# Designing a minibinder against a VRR-NUC domain

The target is a VRR-NUC domain-containing protein from Micrococcales.

Target sequence: MSERQLQELIIDLAKRMGWLSFHDYDSRRSTPGFPDLVMVHPRQCRILWRELKSETGTTRAEQKAWISALSLVGADVDVWRPRDWVSGRIERELRGQ

Starting binder sequence: MSEEEIKKKIKKMIKKARKMIRELNKREKNLEKFLKRKGVDSEKLKKKIKKFYDEAKNMLKEVIKKLEK

Co-folded model of the target and the binder:
């Protein structure tokens, strides 16, 4: 499963669950390793920052540092891969579980 | 590596980090514009967005501070 295929599945599921999805394509070129997908649930007052990867896509050390540091300060930031779709982890995170 | 080469590399790293801070400001603005276009007007969401991007910028500011020493 490609990163684009994963993105399409996630955006479709998230929309049915009430999420708005935002992807800043221009910013990807300027801040390497920073999560590009932002998902906002207005009614639940939740925001997720996510980097989508293919199953074998490498997470750069800079990206790992961003995710780790922002997670420690309470931001909901992570990496999603096709295995997270198959296992149901992505759906559970979207539900708040 | 000479002392001059090291100083040049540090100056480049600082310039890159400052550019990244400017880009984070743009990302925050773009997200807020998107949410406004979608009719989202929530002070709680605005605070969470600000906190996220402020923390990201603060990390870069700490990197700059260490490099300037």
């Amino acid at each position: 499963m490609s990163e684009r295929q994963l993105q399409e599945l996630i955006i479709d599921l998230a929309k049915r669950m009430g999420w708005l999805s935002f992807h800043d394509y221009d910013s990807r070129r300027s801040t390497p390793g920073f999560p590009d997908l932002v998902m906002v649930h207005p009614r639940q007052c939740r925001i997720l920052w996510r980097e989508l990867k293919s199953e074998t896509g490498t997470t750069r050390a800079e990206q790992k540092a961003w995710i780790s540091a922002l997670s420690l300060v309470g931001a909901d930031v992570d990496v999603w891969r096709p295995r997270d779709w198959v296992s149901g982890r992505i759906e559970r995170e979207l539900r708040g579980q | 590596m000479s002392e001059e080469e090291i100083k040049k590399k540090i100056k480049k790293m600082i310039k890159k980090a400052r550019k990244m801070i400017r880009e984070l400001n743009k990302r925050e603005k773009n997200l807020e514009k998107f949410l406004k276009r979608k009719g989202v007007d929530s002070e709680k969401l605005k605070k969470k967005i600000k906190k996220f991007y402020d923390e990201a910028k603060n990390m870069l500011k700490e990197v700059i501070k260490k490099l300037e020493k």

All structures and binding effects here are computed rather than measured, and it would take experiments to confirm them.

## 1. Binder positions 45 and 52

This variant puts aspartate in place of Leu45 and leucine in place of Phe52, both in the binder's second helix. Leu45 rests against target Val40, Cys45 and Ile47, and Phe52 against target Phe34, Trp49, Leu70 and Ala75.

The pair is predicted to weaken binding greatly, so the starting design remains the baseline, the best design so far. No reliable bound arrangement emerges. Burying aspartate's charge in a nonpolar patch is a likely cost, though the smaller side chain at 52 may contribute.

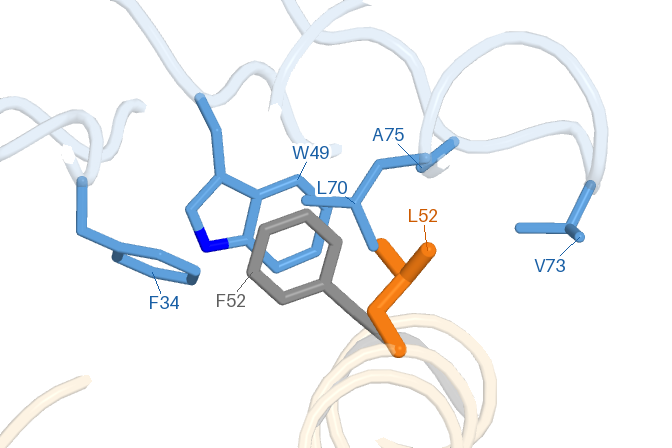
Leucine in place of Phe52, overlaid on the earlier pose near target Phe34, Trp49, Leu70, Val73 and Ala75, with the old side chain gray, the new one orange and target residues blue. Only one of the repeated predictions is pictured each time, with dashes for its possible hydrogen bonds; the description keeps to bonds found in a majority of the models.

## 2. Binder positions 23 and 40

Methionine goes in place of Glu23, which touches target Ser30 from the first helix. Leucine replaces Val40, which meets target Pro42 from the loop between the helices.

The variant scores far below the baseline. Met23 adds target Thr31 and Leu40 adds target Leu20, but binder Ala56 and Met59 lose target Phe34 and Trp66, respectively. The binder may sit differently, though the contacts do not explain so large a drop.

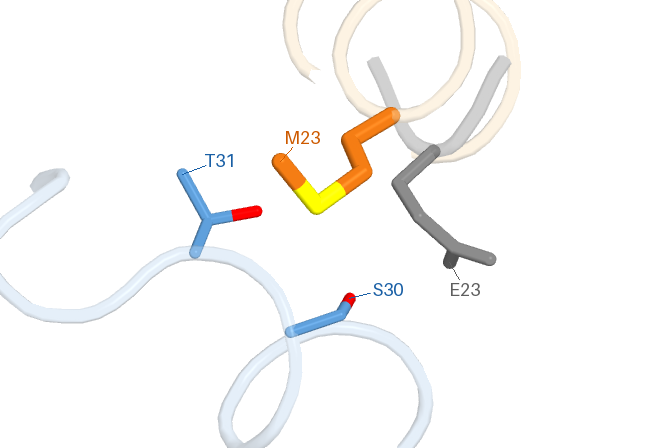
Methionine in place of Glu23, with target Ser30 and Thr31.

## 3. Binder positions 20, 30 and 44

Here leucine replaces Met20, methionine replaces Asn30 and isoleucine replaces Lys44. Met20 only grazes target Ser30, Thr31 and Trp66. Asn30 lies against target Phe22 and hydrogen-bonds to target Asp24, while Lys44 touches target Cys45.

Predicted binding is about unchanged, and the baseline stays. Leu20 settles against target Thr31 and Ile44 keeps the old contact. Met30 loses the hydrogen bond, and binder Arg27 loses its salt bridge to target Asp36. Either these polar links matter little or new packing offsets them.

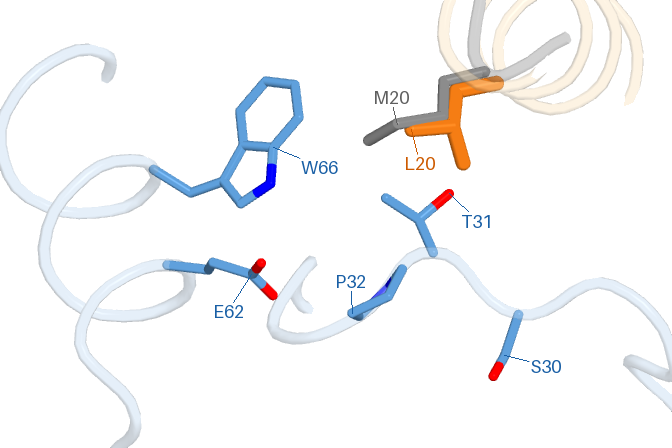
Leucine in place of Met20, with target Ser30, Thr31, Pro32, Glu62 and Trp66.

## 4. Binder positions 55 and 56

The second helix receives aspartate in place of Glu55, which touches target Val73, and leucine in place of Ala56, which touches target Phe34 and Trp66.

Together they are predicted to strengthen binding, and both enter the baseline. Asp55 keeps its partner, while Leu56 lies against Ala69, Leu70 and Val73 on a target helix. Nearby packing rearranges, with binder Phe52 trading target Phe34 and Leu70 for Ile47. Leucine probably covers this nonpolar surface better than alanine can, although the two substitutions are not tested separately.

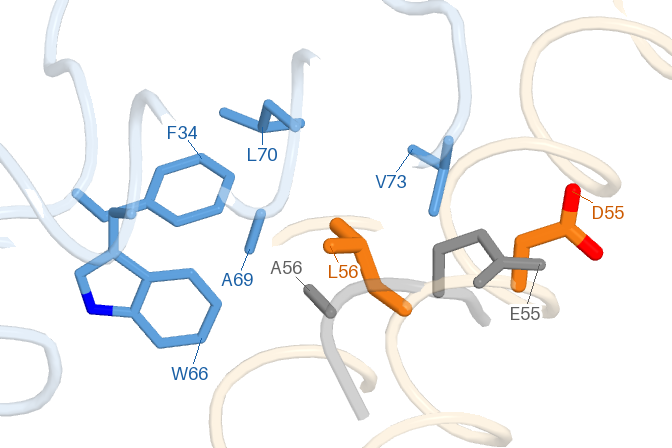
Leucine in place of Ala56 and aspartate in place of Glu55, with target Phe34, Trp66, Ala69, Leu70 and Val73.

## 5. Binder positions 34 and 59

Leucine takes the place of Phe34, whose ring spans Leu20, Ser21 and Phe22 on a target strand. Alanine replaces Met59, which only brushes target Ala69, Leu72 and Val73.

Predicted binding falls sharply, with no dependable pose, and the variant is dropped. Both substitutions remove nonpolar surface. Since Met59 is so lightly engaged, losing the broad, flat ring at 34 seems the likelier cause.

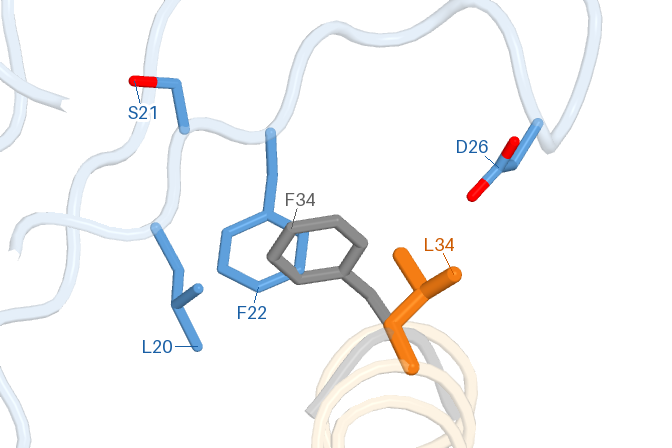
Leucine in place of Phe34, with target Leu20, Ser21, Phe22 and Asp26.

## 6. Binder positions 30 and 48

This variant has lysine in place of Asn30, the partner of target Phe22 and Asp24, and tryptophan in place of Lys48. Lys48 hydrogen-bonds to the backbone of target Cys45 and leans on target Ile47.

It scores far below the baseline, and its placement on the target is uncertain. Tryptophan is bulky and lacks lysine's flexible reach, so it may be unable to keep the backbone bond. Lysine at 30 could also fit poorly, despite the acidic target residue nearby.

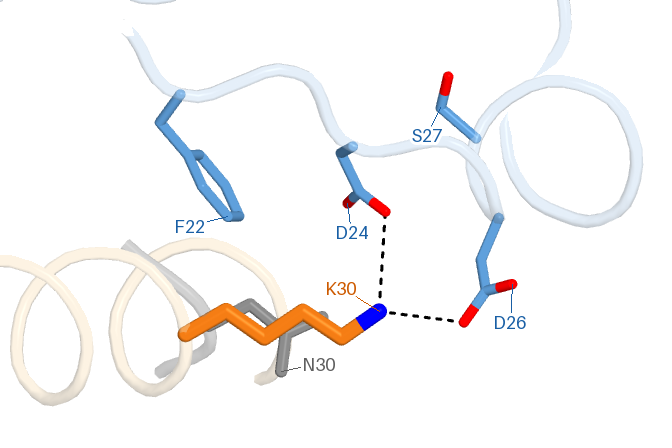
Lysine in place of Asn30, with target Phe22, Asp24, Asp26 and Ser27.

## 7. Binder positions 30 and 45

Now leucine replaces Asn30, beside target Phe22 and Asp24, and glutamine replaces Leu45, which sits among target Val40, Cys45 and Ile47.

The model predicts much weaker binding and finds no convincing pose, so neither is kept. Position 30 has already accepted nonpolar methionine in variant 3, which points suspicion toward Gln45. Along with variant 1, this suggests that the patch facing position 45 disfavors polar groups, charged or not.

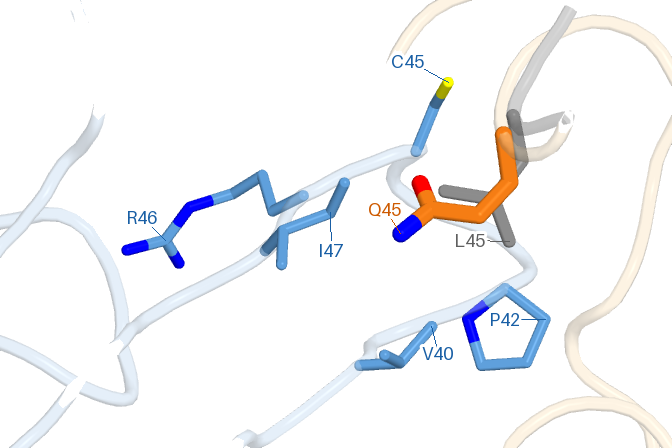
Glutamine in place of Leu45, overlaid on the earlier pose near target Val40, Pro42, Cys45, Arg46 and Ile47.

## 8. Binder positions 35 and 56

Isoleucine goes in place of Leu35, which contacts target Val40, and glycine in place of Leu56, which covers target Ala69, Leu70 and Val73.

The result ranks far below the baseline. Ile35 retains its contact, but Gly56 hardly reaches the target, and binder Lys48 and Ile47 of the target part company. Binder Phe52 also loses that isoleucine. Glycine probably leaves a gap while destabilizing the helix, though the branched isoleucine at 35 may share the blame.

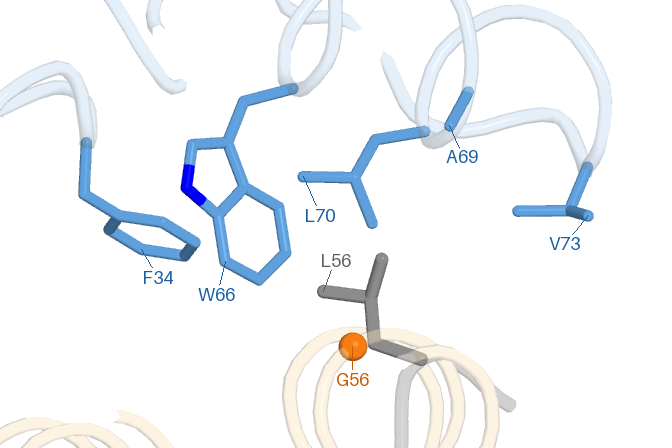
Glycine in place of Leu56, with target Phe34, Trp66, Ala69, Leu70 and Val73.

## 9. Binder positions 23 and 24

In the first helix, glycine replaces Glu23 and tyrosine replaces Leu24. Glu23 now hydrogen-bonds to target Ser30 and touches target Thr31, while Leu24 contacts target Phe34 and Trp66.

These substitutions are predicted to weaken binding severely and are discarded. Gly23 loses the hydrogen bond and most of its contact. Tyr24 keeps target Phe34 but exchanges Trp66 for Thr31. A more flexible helix, a large ring displacing the binder, or both could account for the decline.

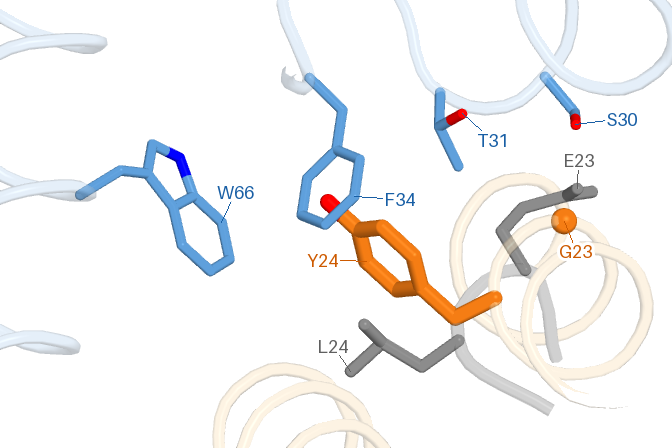
Tyrosine in place of Leu24 and glycine in place of Glu23, with target Ser30, Thr31, Phe34 and Trp66.

## 10. Binder positions 26, 30 and 44

Tyrosine replaces both Lys26, which skims target Asp26 and Ser27, and Lys44, which touches target Cys45. Histidine goes in place of Asn30, next to target Phe22 and Asp24.

The variant scores far below the baseline. Tyr26 reaches target Arg29 and Tyr44 keeps the old contact, but His30 makes no hydrogen bond and binder Tyr53 loses its packing against target Trp49. The added rings may collectively disturb the fit, but the contacts single out no cause.

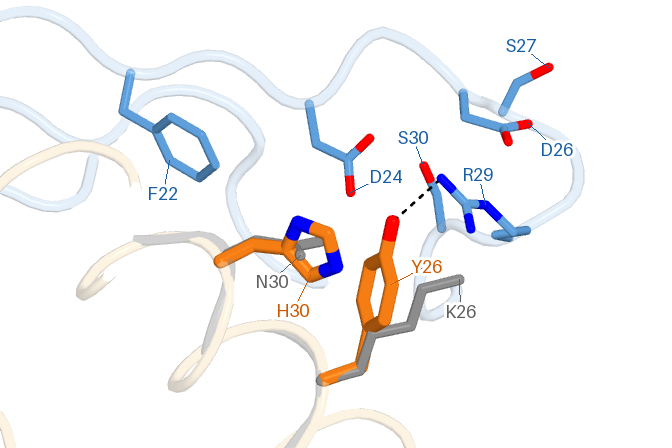
Histidine in place of Asn30 and tyrosine in place of Lys26, with target Phe22, Asp24, Asp26, Ser27, Arg29 and Ser30.

## 11. Binder positions 16 and 52

Phenylalanine takes the place of Lys16, which has no consistent target partner. Isoleucine replaces Phe52, currently against target Ile47, Trp49, Val73, Gly74 and Ala75.

This combination is predicted to strengthen binding and becomes the baseline. Phe16 also lacks a steady partner, while Ile52 retains target Trp49, Val73 and Ala75. A compact nonpolar side chain may fit that site more comfortably, but the contacts do not clearly explain the gain.

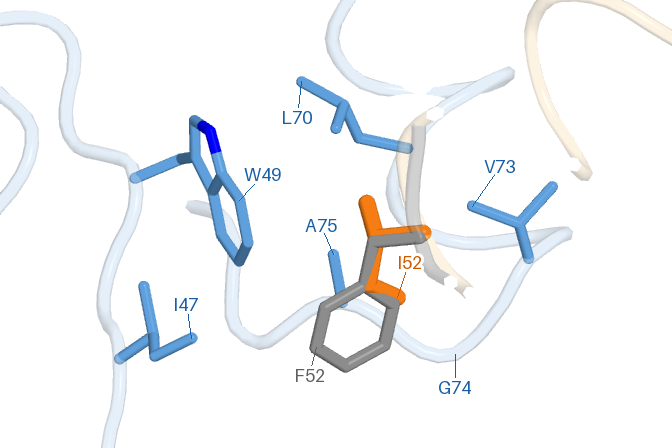
Isoleucine in place of Phe52, with target Ile47, Trp49, Leu70, Val73, Gly74 and Ala75.

## 12. Binder positions 30 and 40

Histidine again replaces Asn30, by target Phe22 and Asp24, this time with isoleucine in place of Val40, the loop residue touching target Pro42.

The variant scores level with the baseline, which is retained. His30 keeps both partners and hydrogen-bonds to target Asp24 and Ser27, while Ile40 adds target Leu20. Histidine can evidently fit here, so it is unlikely to explain variant 10 alone. Extra contacts also need not improve a prediction.

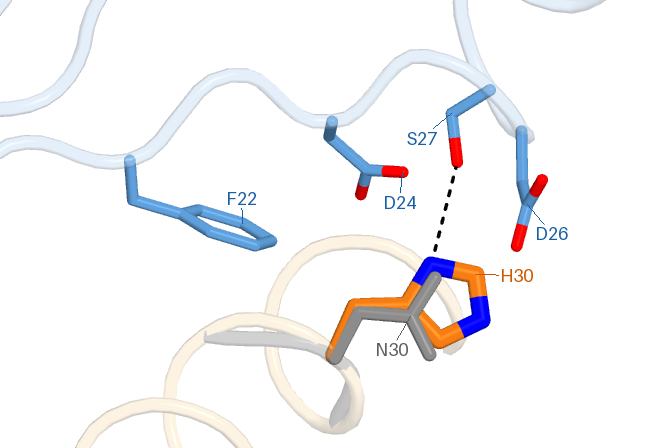
Histidine in place of Asn30, with target Phe22, Asp24, Asp26 and Ser27.

## 13. Binder positions 37 and 47

Lysine goes in place of Arg37 in the first helix, and arginine in place of Lys47 in the second. Neither original residue steadily contacts the target.

Predicted binding hardly moves, and the baseline stands. The new side chains also stay clear of the target and preserve the positive charge, which probably explains the lack of effect.

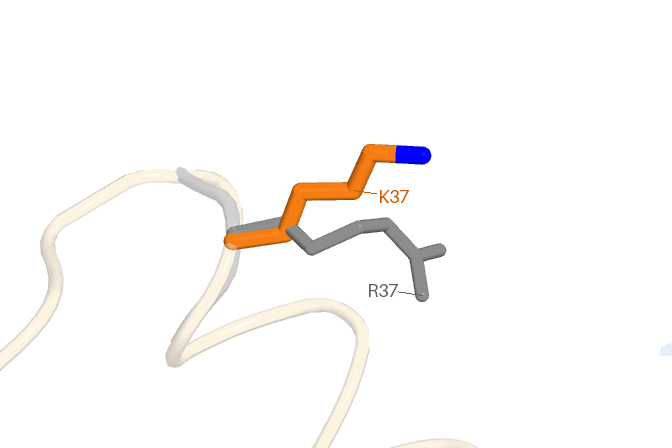
Lysine in place of Arg37, with no target residue close enough to draw.

## 14. Binder positions 24, 28 and 49

Alanine replaces Leu24, which touches target Phe34 and Trp66. Aspartate replaces Glu28, which has no regular target contact, and valine replaces Ile49, which rests on target Ile47.

The variant falls far below the baseline and yields no trustworthy pose. All three side chains shrink, and aspartate and valine favor helices less than the residues they replace. Poorer helix stability or looser packing may be responsible, but the effects cannot be separated.

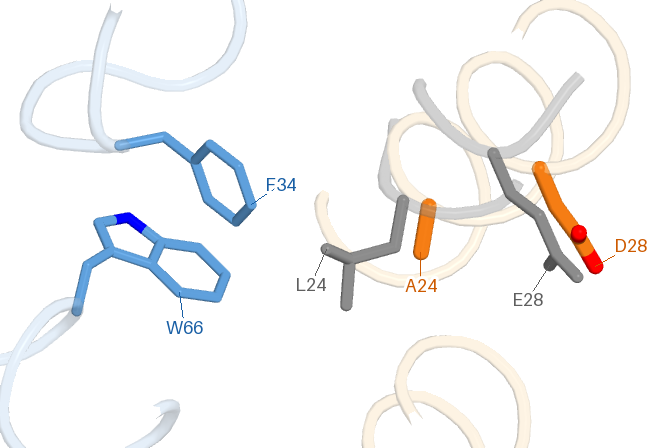
Alanine in place of Leu24 and aspartate in place of Glu28, overlaid on the earlier pose near target Phe34 and Trp66.

## 15. Binder positions 24, 26 and 59

Alanine again replaces Leu24, beside target Phe34 and Trp66. With it come arginine in place of Lys26, which grazes target Asp24 and Ser27, and leucine in place of Met59, which touches target Ala69.

The set is predicted to strengthen binding, and all three are carried forward. Ala24 and Arg26 make only glancing contact, but Leu59 spans target Ala69, Leu72 and Val73. Binder Phe16 now meets target Thr31, Pro32 and Glu62, while binder Arg27 loses hydrogen bonds to target Ser27 and Thr31. The smaller residue at 24 may let the helix settle differently. Its presence here also shifts suspicion in variant 14 toward Asp28 and Val49.

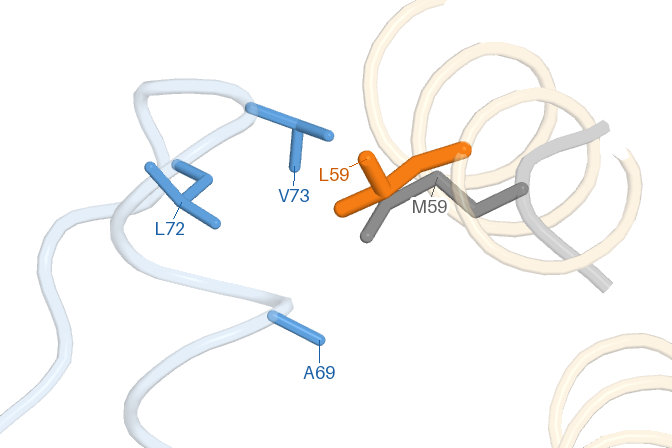
Leucine in place of Met59, with target Ala69, Leu72 and Val73.

## 16. Binder positions 27 and 30

Lysine goes in place of Arg27, which lies against target Asp24 and Phe34. Threonine replaces Asn30, which touches target Phe22 and hydrogen-bonds to that same aspartate.

Predicted binding is essentially the same, so the baseline holds. Thr30 keeps only target Phe22, while Lys27 retains target Phe34 and forms a salt bridge with target Asp24. One polar interaction may be compensating for the other.

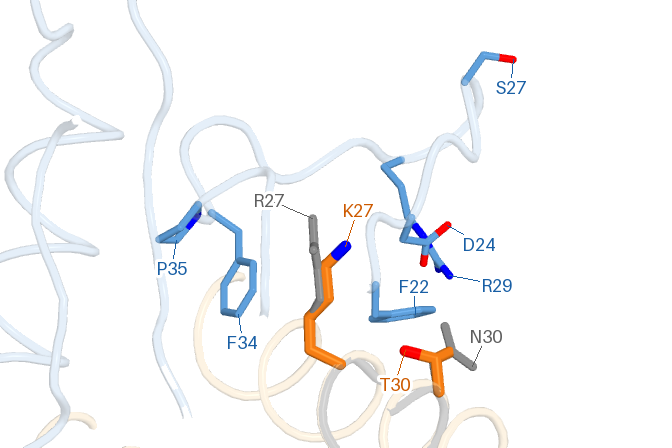
Lysine in place of Arg27 and threonine in place of Asn30, with target Phe22, Asp24, Ser27, Arg29, Phe34 and Pro35.

## 17. Binder positions 20 and 27

Tyrosine replaces Met20, now resting on target Trp66, and valine replaces Arg27, the neighbor of target Asp24 and Phe34.

The pair is predicted to weaken binding greatly and is not kept. Tyr20 stays against the tryptophan, but Val27 no longer reaches the aspartate, and binder Phe16 loses target Thr31, Pro32 and Glu62. The ring at 20 may push Phe16 away, and valine lacks the length and positive charge that arginine and lysine share.

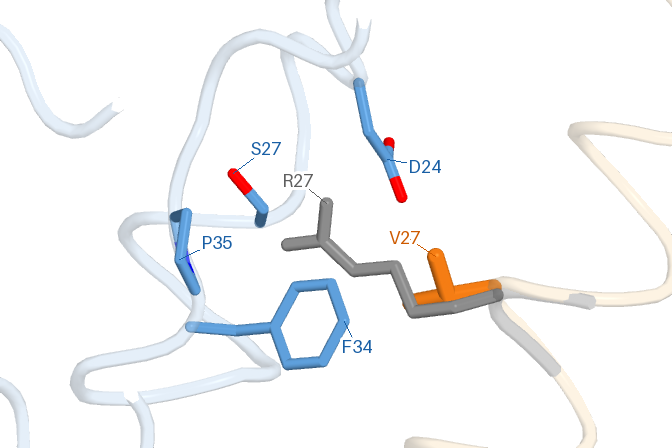
Valine in place of Arg27, with target Asp24, Ser27, Phe34 and Pro35.

## 18. Binder positions 19 and 59

Glutamate takes the place of Lys19, which touches target Thr31 and shares a backbone hydrogen bond with it. Asparagine replaces Leu59, which covers target Ala69, Leu72 and Val73.

The variant scores on a par with the baseline and is not adopted. Glu19 preserves both interactions, as is plausible for a bond involving backbone. Asn59 has only faint contact with the target, suggesting that leucine's packing is dispensable and may not explain the gain in variant 15.

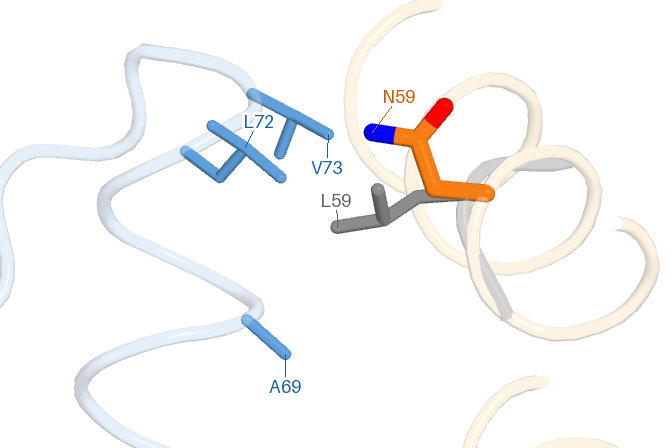
Asparagine in place of Leu59, with target Ala69, Leu72 and Val73.

## 19. Binder positions 43 and 47

The second helix receives lysine in place of Glu43 and arginine in place of Lys47. Neither has a lasting target contact.

No appreciable change in binding is predicted, and the baseline remains. Both replacements also stay off the target, which is probably why even a charge reversal is tolerated.

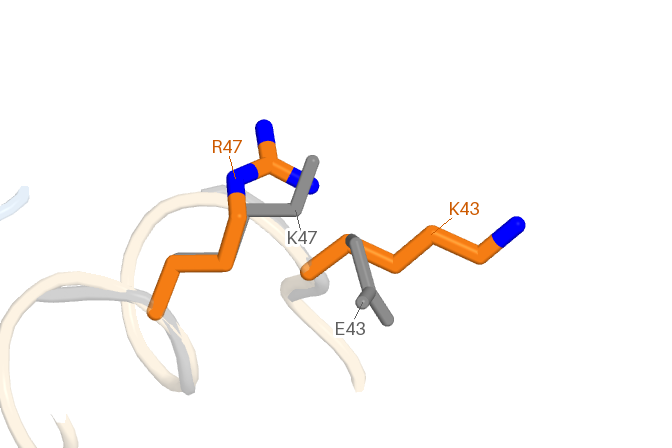
Lysine in place of Glu43 and arginine in place of Lys47, with no target residue close enough to draw.

## What the predictions favor

The best design is variant 15, which scores far above the start and has a confidently modelled interface. It accumulates Phe16, Ala24, Arg26, Ile52, Asp55, Leu56 and Leu59.

Final binder sequence: MSEEEIKKKIKKMIKFARKMIREANRREKNLEKFLKRKGVDSEKLKKKIKKIYDDLKNLLKEVIKKLEK

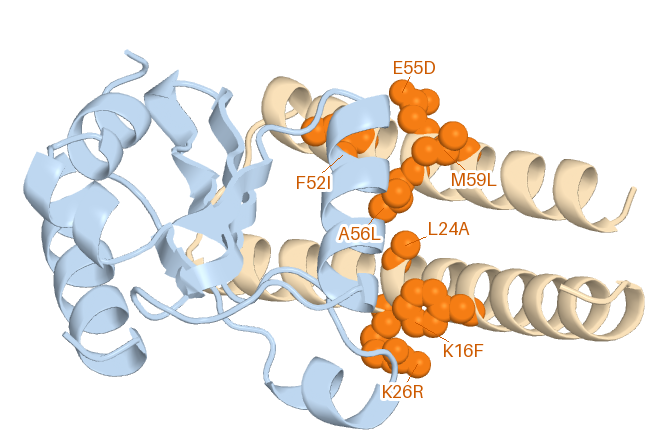
The whole final complex, with the target pale blue, the binder pale orange and side chains that differ from the start as orange spheres.

Because substitutions come in groups, each positional preference is an inference. The predictions chiefly favor nonpolar coverage of the target's strands and the helix bearing its Ala69. On the strands, they favor an aromatic ring at binder position 34 over target Leu20 to Phe22, and leucine at 45 against target Val40, Cys45 and Ile47. Binder Leu31, Leu35 and Ile49 extend this surface, and binder Tyr53, never varied, hydrogen-bonds to target Trp49. Toward the target helix, the favored binder residues are isoleucine at 52 and leucine at 56.

On the binder's first helix, the predictions favor phenylalanine at 16 near target Pro32, accommodate alanine at 24, and support a long, positive side chain at 27 near target Asp24. Glu23 and Lys48 of the binder look worth retaining, the latter for its bond to the target backbone. Binder positions 19, 37, 43, 47 and 59 tolerate the changes tried in the later variants, and 30 accepts methionine, histidine or threonine in some combinations.

The predictions disfavor variants with polar residues at binder position 45, glycine at 23 or 56, smaller side chains at 27, 34 or 49, or bulky rings introduced at 20, 24 or 48.